# Substitutions in a minibinder against a DUF1987 domain-containing protein

The binder covers a mostly helical surface of its target, a DUF1987 domain-containing protein. Neighboring helices and their adjoining loops present a hydrophobic patch bordered by acidic side chains and exposed backbone groups. Every structure and binding verdict here comes from computation, and none from experiment.

Target sequence: MEPLYIEGTDESPEIILDKSAGNFEFKGKSLPEDVKAFYNPVLEWLDGYIANPNPDTVVNFRMDYFNSASAKQIMDILTCFEKVYQKGNDVLIRWHFASDDEDMEDAGASYEGIVDLPIELIAY

Starting binder, 63 residues: SREEELEYTKERYDEFSAFKDLLIERHKEHPNGKYDLEEVIEGLKKYEKTLKELEEEIKELEQ

Modelled complex:
């Protein structure tokens, strides 16, 4: 399965999805003009990953900001990893937030209260 | 500025509204999931309280 790499911009995150390296990362800001068009390739990649996942998956979210439309797409991403977890594989979400960013901490806590996934909230 | 605060507060409102909708949708799909009904209701009450506070702040900023 070919890795997916999306270069980050001022309005869209850097995304790394690499099964063989075990590297799953979302970083930066998310306010793309067409949020569904931006995230569709990510969700398609993850649909393929669900079919034959790694035994252990660690996903890092290092978001600086995201709007409410992106919040719904991130939920769809987490749902894909939830499906991997529900198949009996190990999945851990690491949600990184700046120690002075209460909004990002609250967002991570909100996802933790909604999805059936282990989420680790990591201040930096 | 007052306009910057209004835009920020409206985005915060939209964010918490989205999380409330997500919690409701997940409970409908998975009623026996991670949290029991009482915990889901408590979460919804917290979102509703936050949304009410933000709505009041928006009204004050628009005056």
């Amino acid at each position: 399965m070919e890795p997916l790499y999306i270069e980050g911009t001022d309005e869209s995150p850097e995304i790394i999805l690499d099964k063989s390296a075990g590297n799953f990362e979302f970083k930066g800001k998310s306010l793309p003009e067409d949020v569904k068009a931006f995230y569709n390739p990510v969700l398609e990649w993850l649909d393929g990953y669900i079919a034959n996942p790694n035994p252990d998956t660690v996903v890092n979210f290092r978001m600086d900001y995201f709007n409410s439309a992106s919040a719904k797409q991130i939920m769809d991403i987490l749902t894909c990893f939830e499906k991997v977890y529900q198949k009996g594989n190990d999945v851990l979400i690491r949600w990184h937030f700046a120690s002075d960013d209460e909004d990002m901490e609250d967002a991570g806590a909100s996802y933790e209260g909604i999805v059936d996934l282990p989420i680790e909230l990591i201040a930096y | 500025s007052r306009e910057e605060e209004l835009e920020y507060t409206k985005e915060r409102y939209d964010e918490f509204s989205a999380f409330k909708d997500l919690l409701i949708e997940r409970h409908k799909e998975h009623p026996n999931g991670k949290y029991d009904l009482e915990e889901v209701i408590e979460g919804l009450k917290k979102y509703e309280k936050t949304l009410k506070e933000l709505e009041e702040e928006i009204k004050e900023l628009e005056q």

On the binder's first helix, Phe19, Leu22 and Leu23 cover the patch around target Met75, Ala107, Tyr111 and Ile114. Binder Tyr8 and Arg12 meet target Asp103 at one end, and binder Arg26 reaches target Glu82 at the other. The binder's loop adds Lys34 and Tyr35, and its second helix adds Tyr47. Each trial modifies the incumbent, the best design so far.

## Trial 1: Arg26Leu

Entry for the Arg26Leu variant. Predicted verdict: impaired binder. In the incumbent, binder Arg26 lies against target Met75 and Ile114, hydrogen-bonds to Thr79 and forms a salt bridge with Glu82. Leucine offers hydrophobic surface but no polar group, which may explain the loss. The variant cannot be placed reliably on the target, so its contacts are unknown.

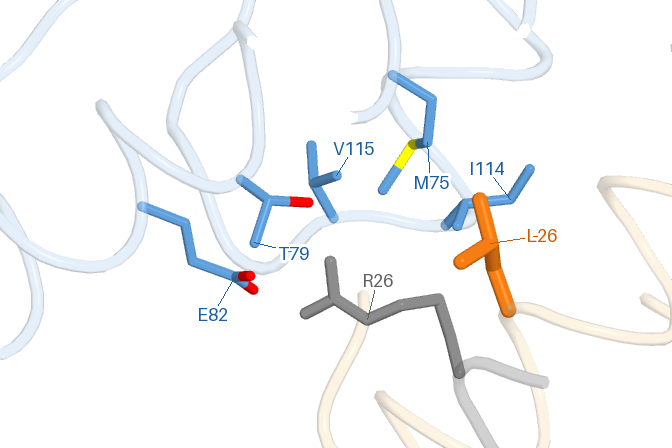
Arg26Leu near target Met75, Thr79, Glu82 and Ile114, with the old side chain gray, the new one orange and target residues blue. Dashes in these pictures mark polar contacts in a single prediction; the discussion ignores those that don't recur across predictions.

## Trial 2: Glu11Ala, Arg12Gln, Tyr35Asn

So, the Glu11Ala, Arg12Gln, Tyr35Asn variant versus the incumbent: they are predicted to bind about the same. Binder Ala11 loses a glancing contact with target Tyr65, and neutral Gln12 gives up the salt bridge to target Asp103. In the binder's loop, Asn35 only grazes target Gly113 and Ile114, while Lys34 now rests against Gly113. Gains and losses may cancel here. The starting design stays.

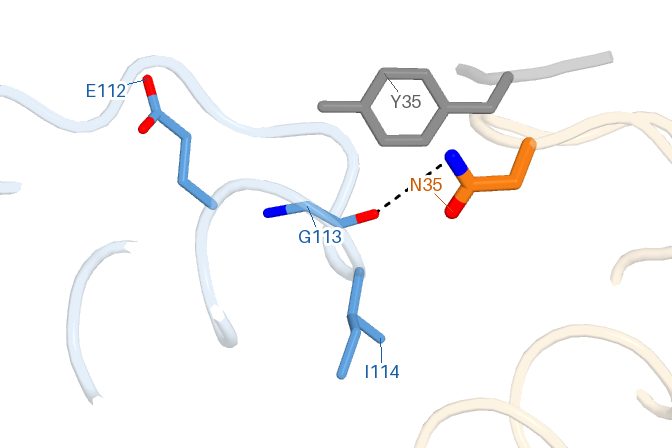
Tyr35Asn beside target Glu112, Gly113 and Ile114.

## Trial 3: Glu11Lys, Arg26Ile, Tyr35Arg

Applied to the incumbent, Glu11Lys, Arg26Ile and Tyr35Arg together disfavor predicted binding. No dependable pose emerges. Like leucine, isoleucine at binder position 26 cannot hydrogen-bond to target Thr79 or Glu82 through its side chain. The charge reversal near target Tyr65 and the new arginine near Gly113 could also contribute.

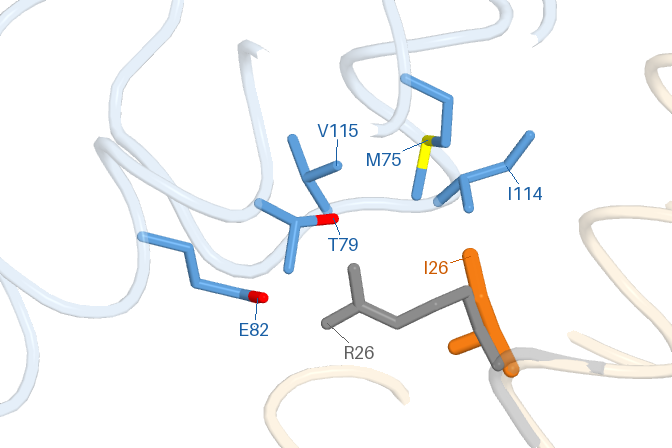
Arg26Ile overlaid on the earlier pose, with target Met75, Thr79, Glu82 and Ile114.

## Trial 4: Arg12Gly

Arg12Gly, when placed in the incumbent, unfavorably shifts modelled binding. Binder Arg12 lies against target Asp103 and pairs with its charge. Glycine removes that side chain and tends to destabilize helices. Either effect could matter, but the variant's placement is too uncertain to tell.

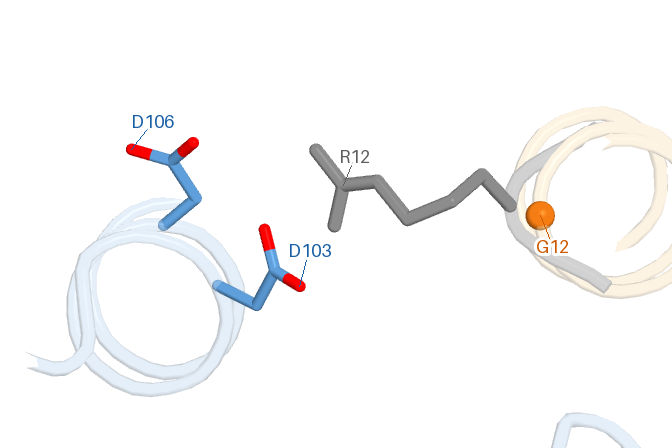
Arg12Gly overlaid on the earlier pose, with target Asp103 and Asp106.

## Trial 5: Leu22Phe

Against the target, the Leu22Phe variant is predicted to perform worse than the incumbent. Binder Leu22 sits against target Met75, whereas the variant has no well-defined fit. Both side chains are hydrophobic, so the likely difficulty is the size or shape of the rigid ring.

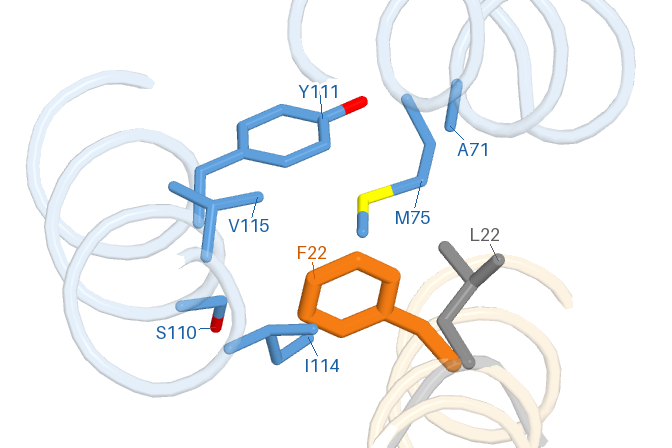
Leu22Phe overlaid on the earlier pose, with target Ala71, Met75, Tyr111 and Ile114.

## Trial 6: Glu11Tyr, Asp14Thr, Phe19Gln

Under Glu11Tyr, Asp14Thr and Phe19Gln, predicted affinity goes down. In the incumbent, Glu11 and Asp14 merely brush target Tyr65 and Ser68, respectively, while binder Phe19 covers target Ala107, Ser110 and Tyr111. Exchanging that ring for a polar amide is a plausible cause, although the substitutions are not separated and the new contacts are unresolved.

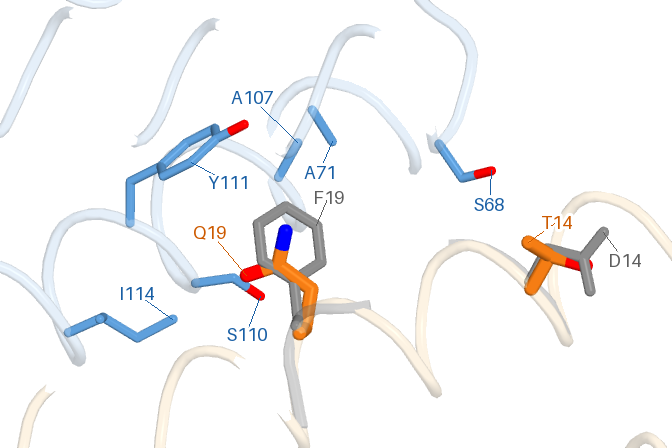
Phe19Gln and Asp14Thr overlaid on the earlier pose, with target Ser68, Ala107, Ser110 and Tyr111.

## Trial 7: Arg12Trp

Entry for the Arg12Trp variant. Computed verdict: impaired binder. Tryptophan supplies bulk but no positive charge to complement target Asp103, and the complex is not modelled with confidence. Since glycine also fares worse, arginine's charge and flexible reach may be what suit this position.

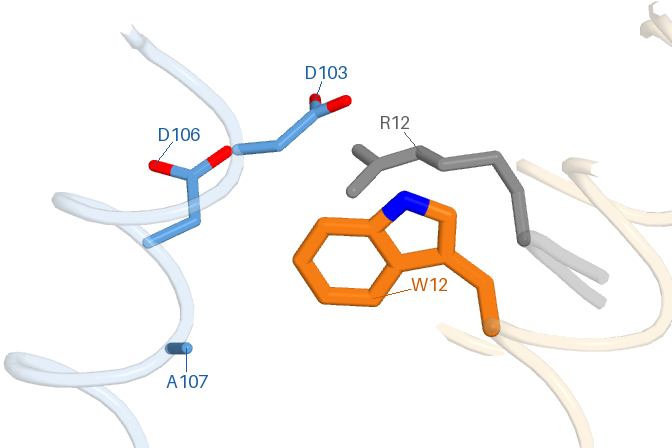
Arg12Trp overlaid on the earlier pose, with target Asp103, Asp106 and Ala107.

## Trial 8: Phe19Tyr, Lys34Arg, Tyr35Leu

So, the Phe19Tyr, Lys34Arg, Tyr35Leu variant versus the incumbent: the variant is expected to bind more weakly. In the incumbent, Lys34 hydrogen-bonds to the backbone of target Glu112 and leans on Asp116, while binder Tyr35 covers target Gly113. The variant reshapes both loop residues and adds a hydroxyl near the hydrophobic patch. Without a trustworthy pose, the cause remains open.

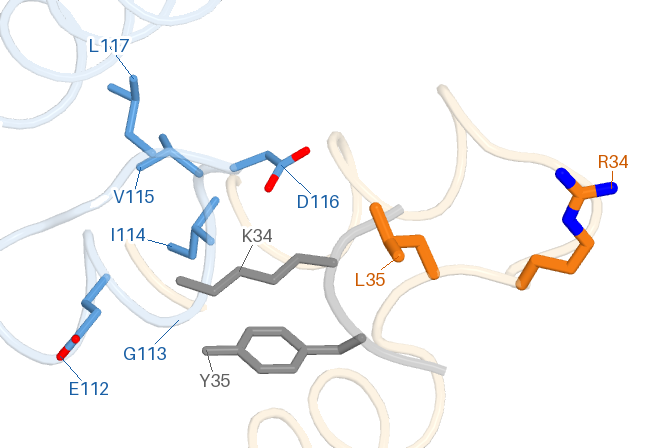
Lys34Arg and Tyr35Leu overlaid on the earlier pose, with target Glu112, Gly113 and Asp116.

## Trial 9: Asp14Met, Arg26Val, Tyr47Ser

Applied to the incumbent, Asp14Met, Arg26Val and Tyr47Ser disfavor computed binding. Valine cannot reproduce the salt bridge from binder Arg26 to target Glu82, and serine may be too short to keep the hydrogen bond from binder Tyr47 to target Ser110. Methionine replaces a marginal contact residue near target Ser68. The geometry is uncertain, and no single substitution can be blamed.

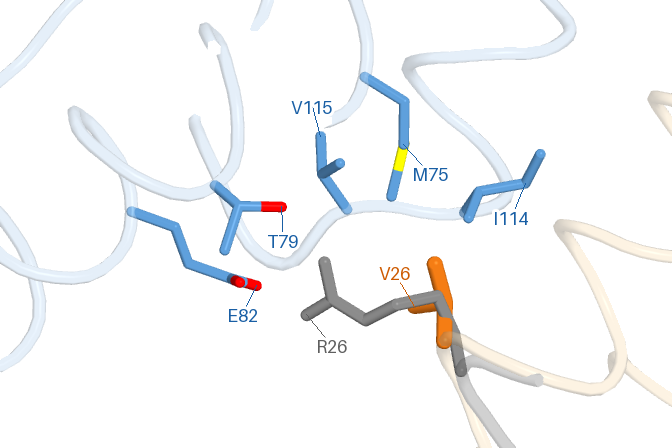
Arg26Val overlaid on the earlier pose, with target Met75, Thr79, Glu82 and Ile114.

## Trial 10: Tyr35Asn

Tyr35Asn, when placed in the incumbent, favorably shifts predicted binding. Where tyrosine simply rests on target Gly113, binder Asn35 hydrogen-bonds to its backbone. Binder Lys34 also gains packing against target Gly113 and Val115. A small amide seems well matched to the accessible backbone at a glycine, and may let the loop settle closer. This suggests that the accompanying substitutions in trial 2 mask a benefit. Tyr35Asn is carried forward.

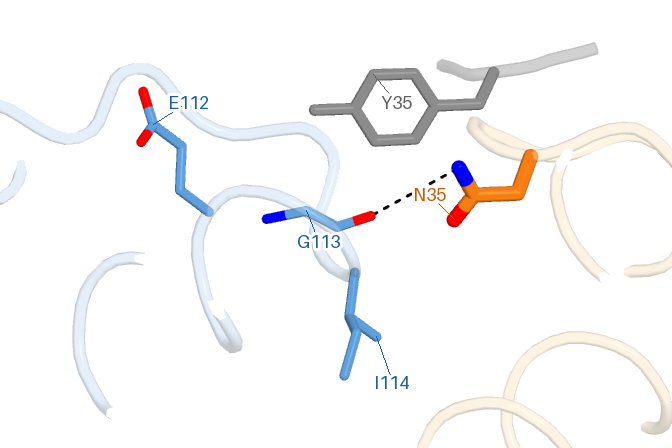
Tyr35Asn with target Glu112, Gly113 and Ile114.

## Trial 11: Phe19His

Against the target, the Phe19His variant is computed to perform worse than the incumbent. Histidine keeps a flat ring but is smaller and more polar, so it probably covers target Ala107, Ser110 and Tyr111 less well. No reliable complex is available to confirm this, but the single substitution shows that binder position 19 matters on its own.

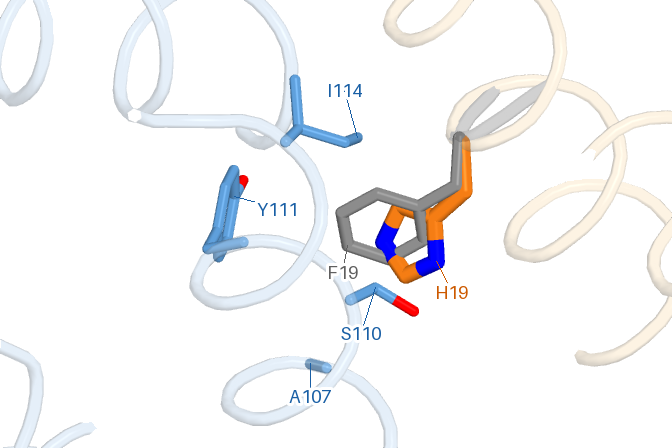
Phe19His overlaid on the earlier pose, with target Ala107, Ser110, Tyr111 and Ile114.

## Trial 12: Phe16Asn, Phe19His, Lys34Met

Under Phe16Asn, Phe19His and Lys34Met, predicted affinity goes down sharply. Phe19His is already unfavorable alone, and the larger drop suggests an added cost from the others. Methionine lacks the amine that suits binder Lys34 to the target backbone around Glu112. Binder Phe16 only skims target Asp106, but asparagine there could weaken the helix. The variant's binding mode is unresolved.

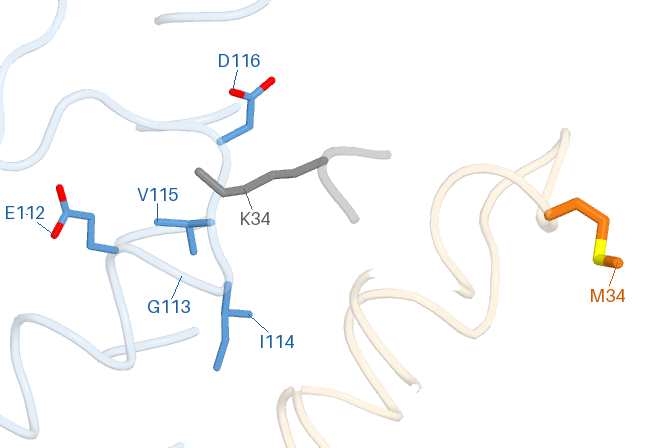
Lys34Met overlaid on the earlier pose, with target Glu112, Gly113, Val115 and Asp116.

## Trial 13: Arg26His

Entry for the Arg26His variant. Predicted verdict: greatly improved binder. In this incumbent, binder Arg26 forms a salt bridge with target Glu82 and lies against Ile114. His26 nestles among target Met75, Glu82, Ile114 and Val115, hydrogen-bonding to Glu82 and to the backbone of Ile114. The backbone of binder Lys34 also gains a hydrogen bond to target Asp116.

The compact ring appears to combine close packing with polar bonding, which leucine, isoleucine and valine cannot do. The salt bridge itself is evidently dispensable. Arg26His joins Tyr35Asn in the incumbent.

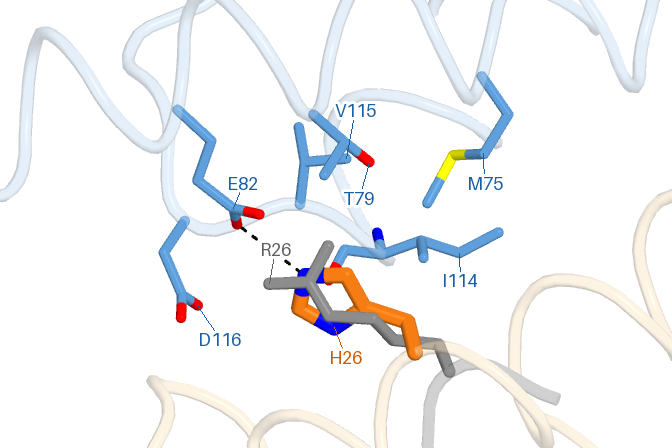
Arg26His among target Met75, Glu82, Ile114 and Val115.

## Trial 14: Arg12Gln

So, the Arg12Gln variant versus the incumbent: the variant is predicted to bind far more weakly. Binder Arg12 now forms salt bridges with target Asp103 and Asp106, which neutral glutamine cannot replace, and no convincing pose is found. The same substitution is tolerated within trial 2, so its cost may depend on the surrounding sequence. Arg12 stays.

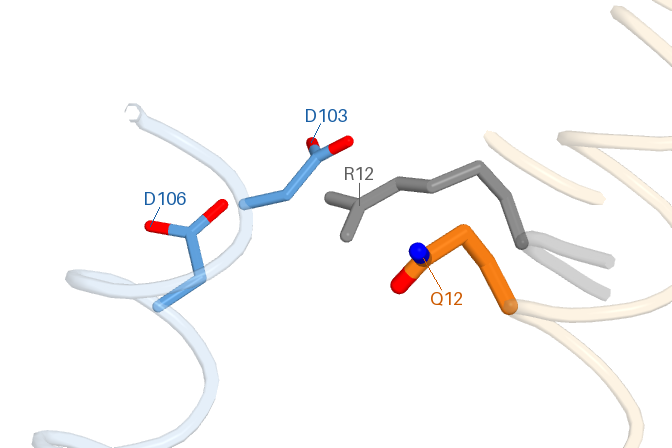
Arg12Gln overlaid on the earlier pose, with target Asp103 and Asp106.

## Trial 15: Ala18Arg

Applied to the incumbent, Ala18Arg strongly disfavors modelled binding. Binder Ala18 lightly contacts target Ser68 and Lys72, while Arg18 makes fuller contact with Ser68. These contacts do not explain the drop. Crowding or repulsion from target Lys72 is possible, and alanine is retained.

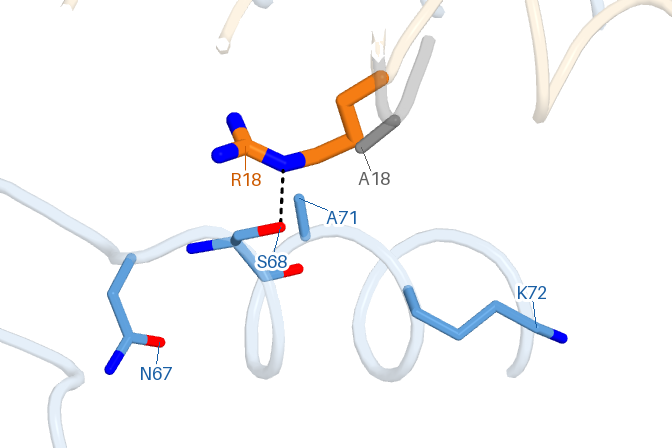
Ala18Arg near target Asn67, Ser68, Ala71 and Lys72.

## Trial 16: Glu15Leu, Phe16Gln, Glu55Gln

Glu15Leu, Phe16Gln and Glu55Gln, when placed in the incumbent, favorably shift predicted binding. Binder Glu15 grazes target Ser68, Asp103 and Ala107, and Leu15 is similarly light against target Phe66, Ser68 and Ala71. Binder positions 16 and 55 have no persistent target contact before or after. Meanwhile, binder Arg12 loses its packing against target Asp103 and its salt bridges to Asp103 and Asp106.

The contacts do not account for the gain. Removing negative charge near an acidic surface may help, but no substitution is isolated. All three are carried forward.

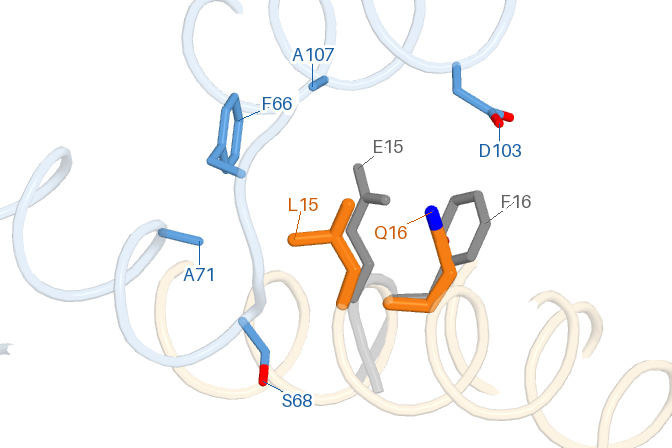
Glu15Leu and Phe16Gln with target Phe66, Ser68, Ala71, Asp103 and Ala107.

## The resulting design

The best design carries Glu15Leu, Phe16Gln, Arg26His, Tyr35Asn and Glu55Gln. It is predicted to bind far better than the starting design, and its interface is modelled with confidence.

Final sequence: SREEELEYTKERYDLQSAFKDLLIEHHKEHPNGKNDLEEVIEGLKKYEKTLKELQEEIKELEQ

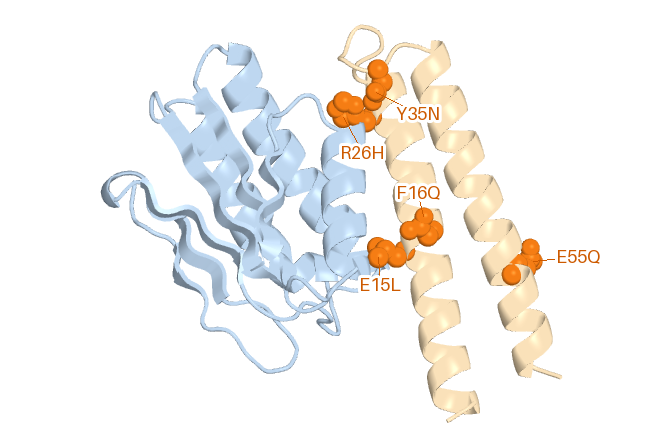
The final complex, with the target pale blue, the binder pale orange and side chains that differ from the start as orange spheres.

## What this target wants from a binder

The predictions favor a hydrophobic center: binder Phe19 over target Ala107, Ser110 and Tyr111, binder Leu22 on target Met75, and binder Leu23 on target Ile114. Beside it, they favor compact side chains that hydrogen-bond, with binder His26 engaging target Glu82 and the Ile114 backbone, and binder Asn35 meeting the target backbone at Gly113.

Binder Lys34 follows the target from Glu112 to Asp116, and binder Tyr8, Glu11 and Tyr47 hydrogen-bond to target Asp103, Tyr65 and Ser110, respectively, although none is tested alone. Arginine is preferred at binder position 12 in every single substitution tried, even though its salt bridges are absent from the final model. Leu15, Gln16 and Gln55 in the binder are supported only as a group.

On the binder, the predictions argue against a more polar residue at position 19, a bulky ring at 22, arginine at 18 and a purely aliphatic side chain at 26.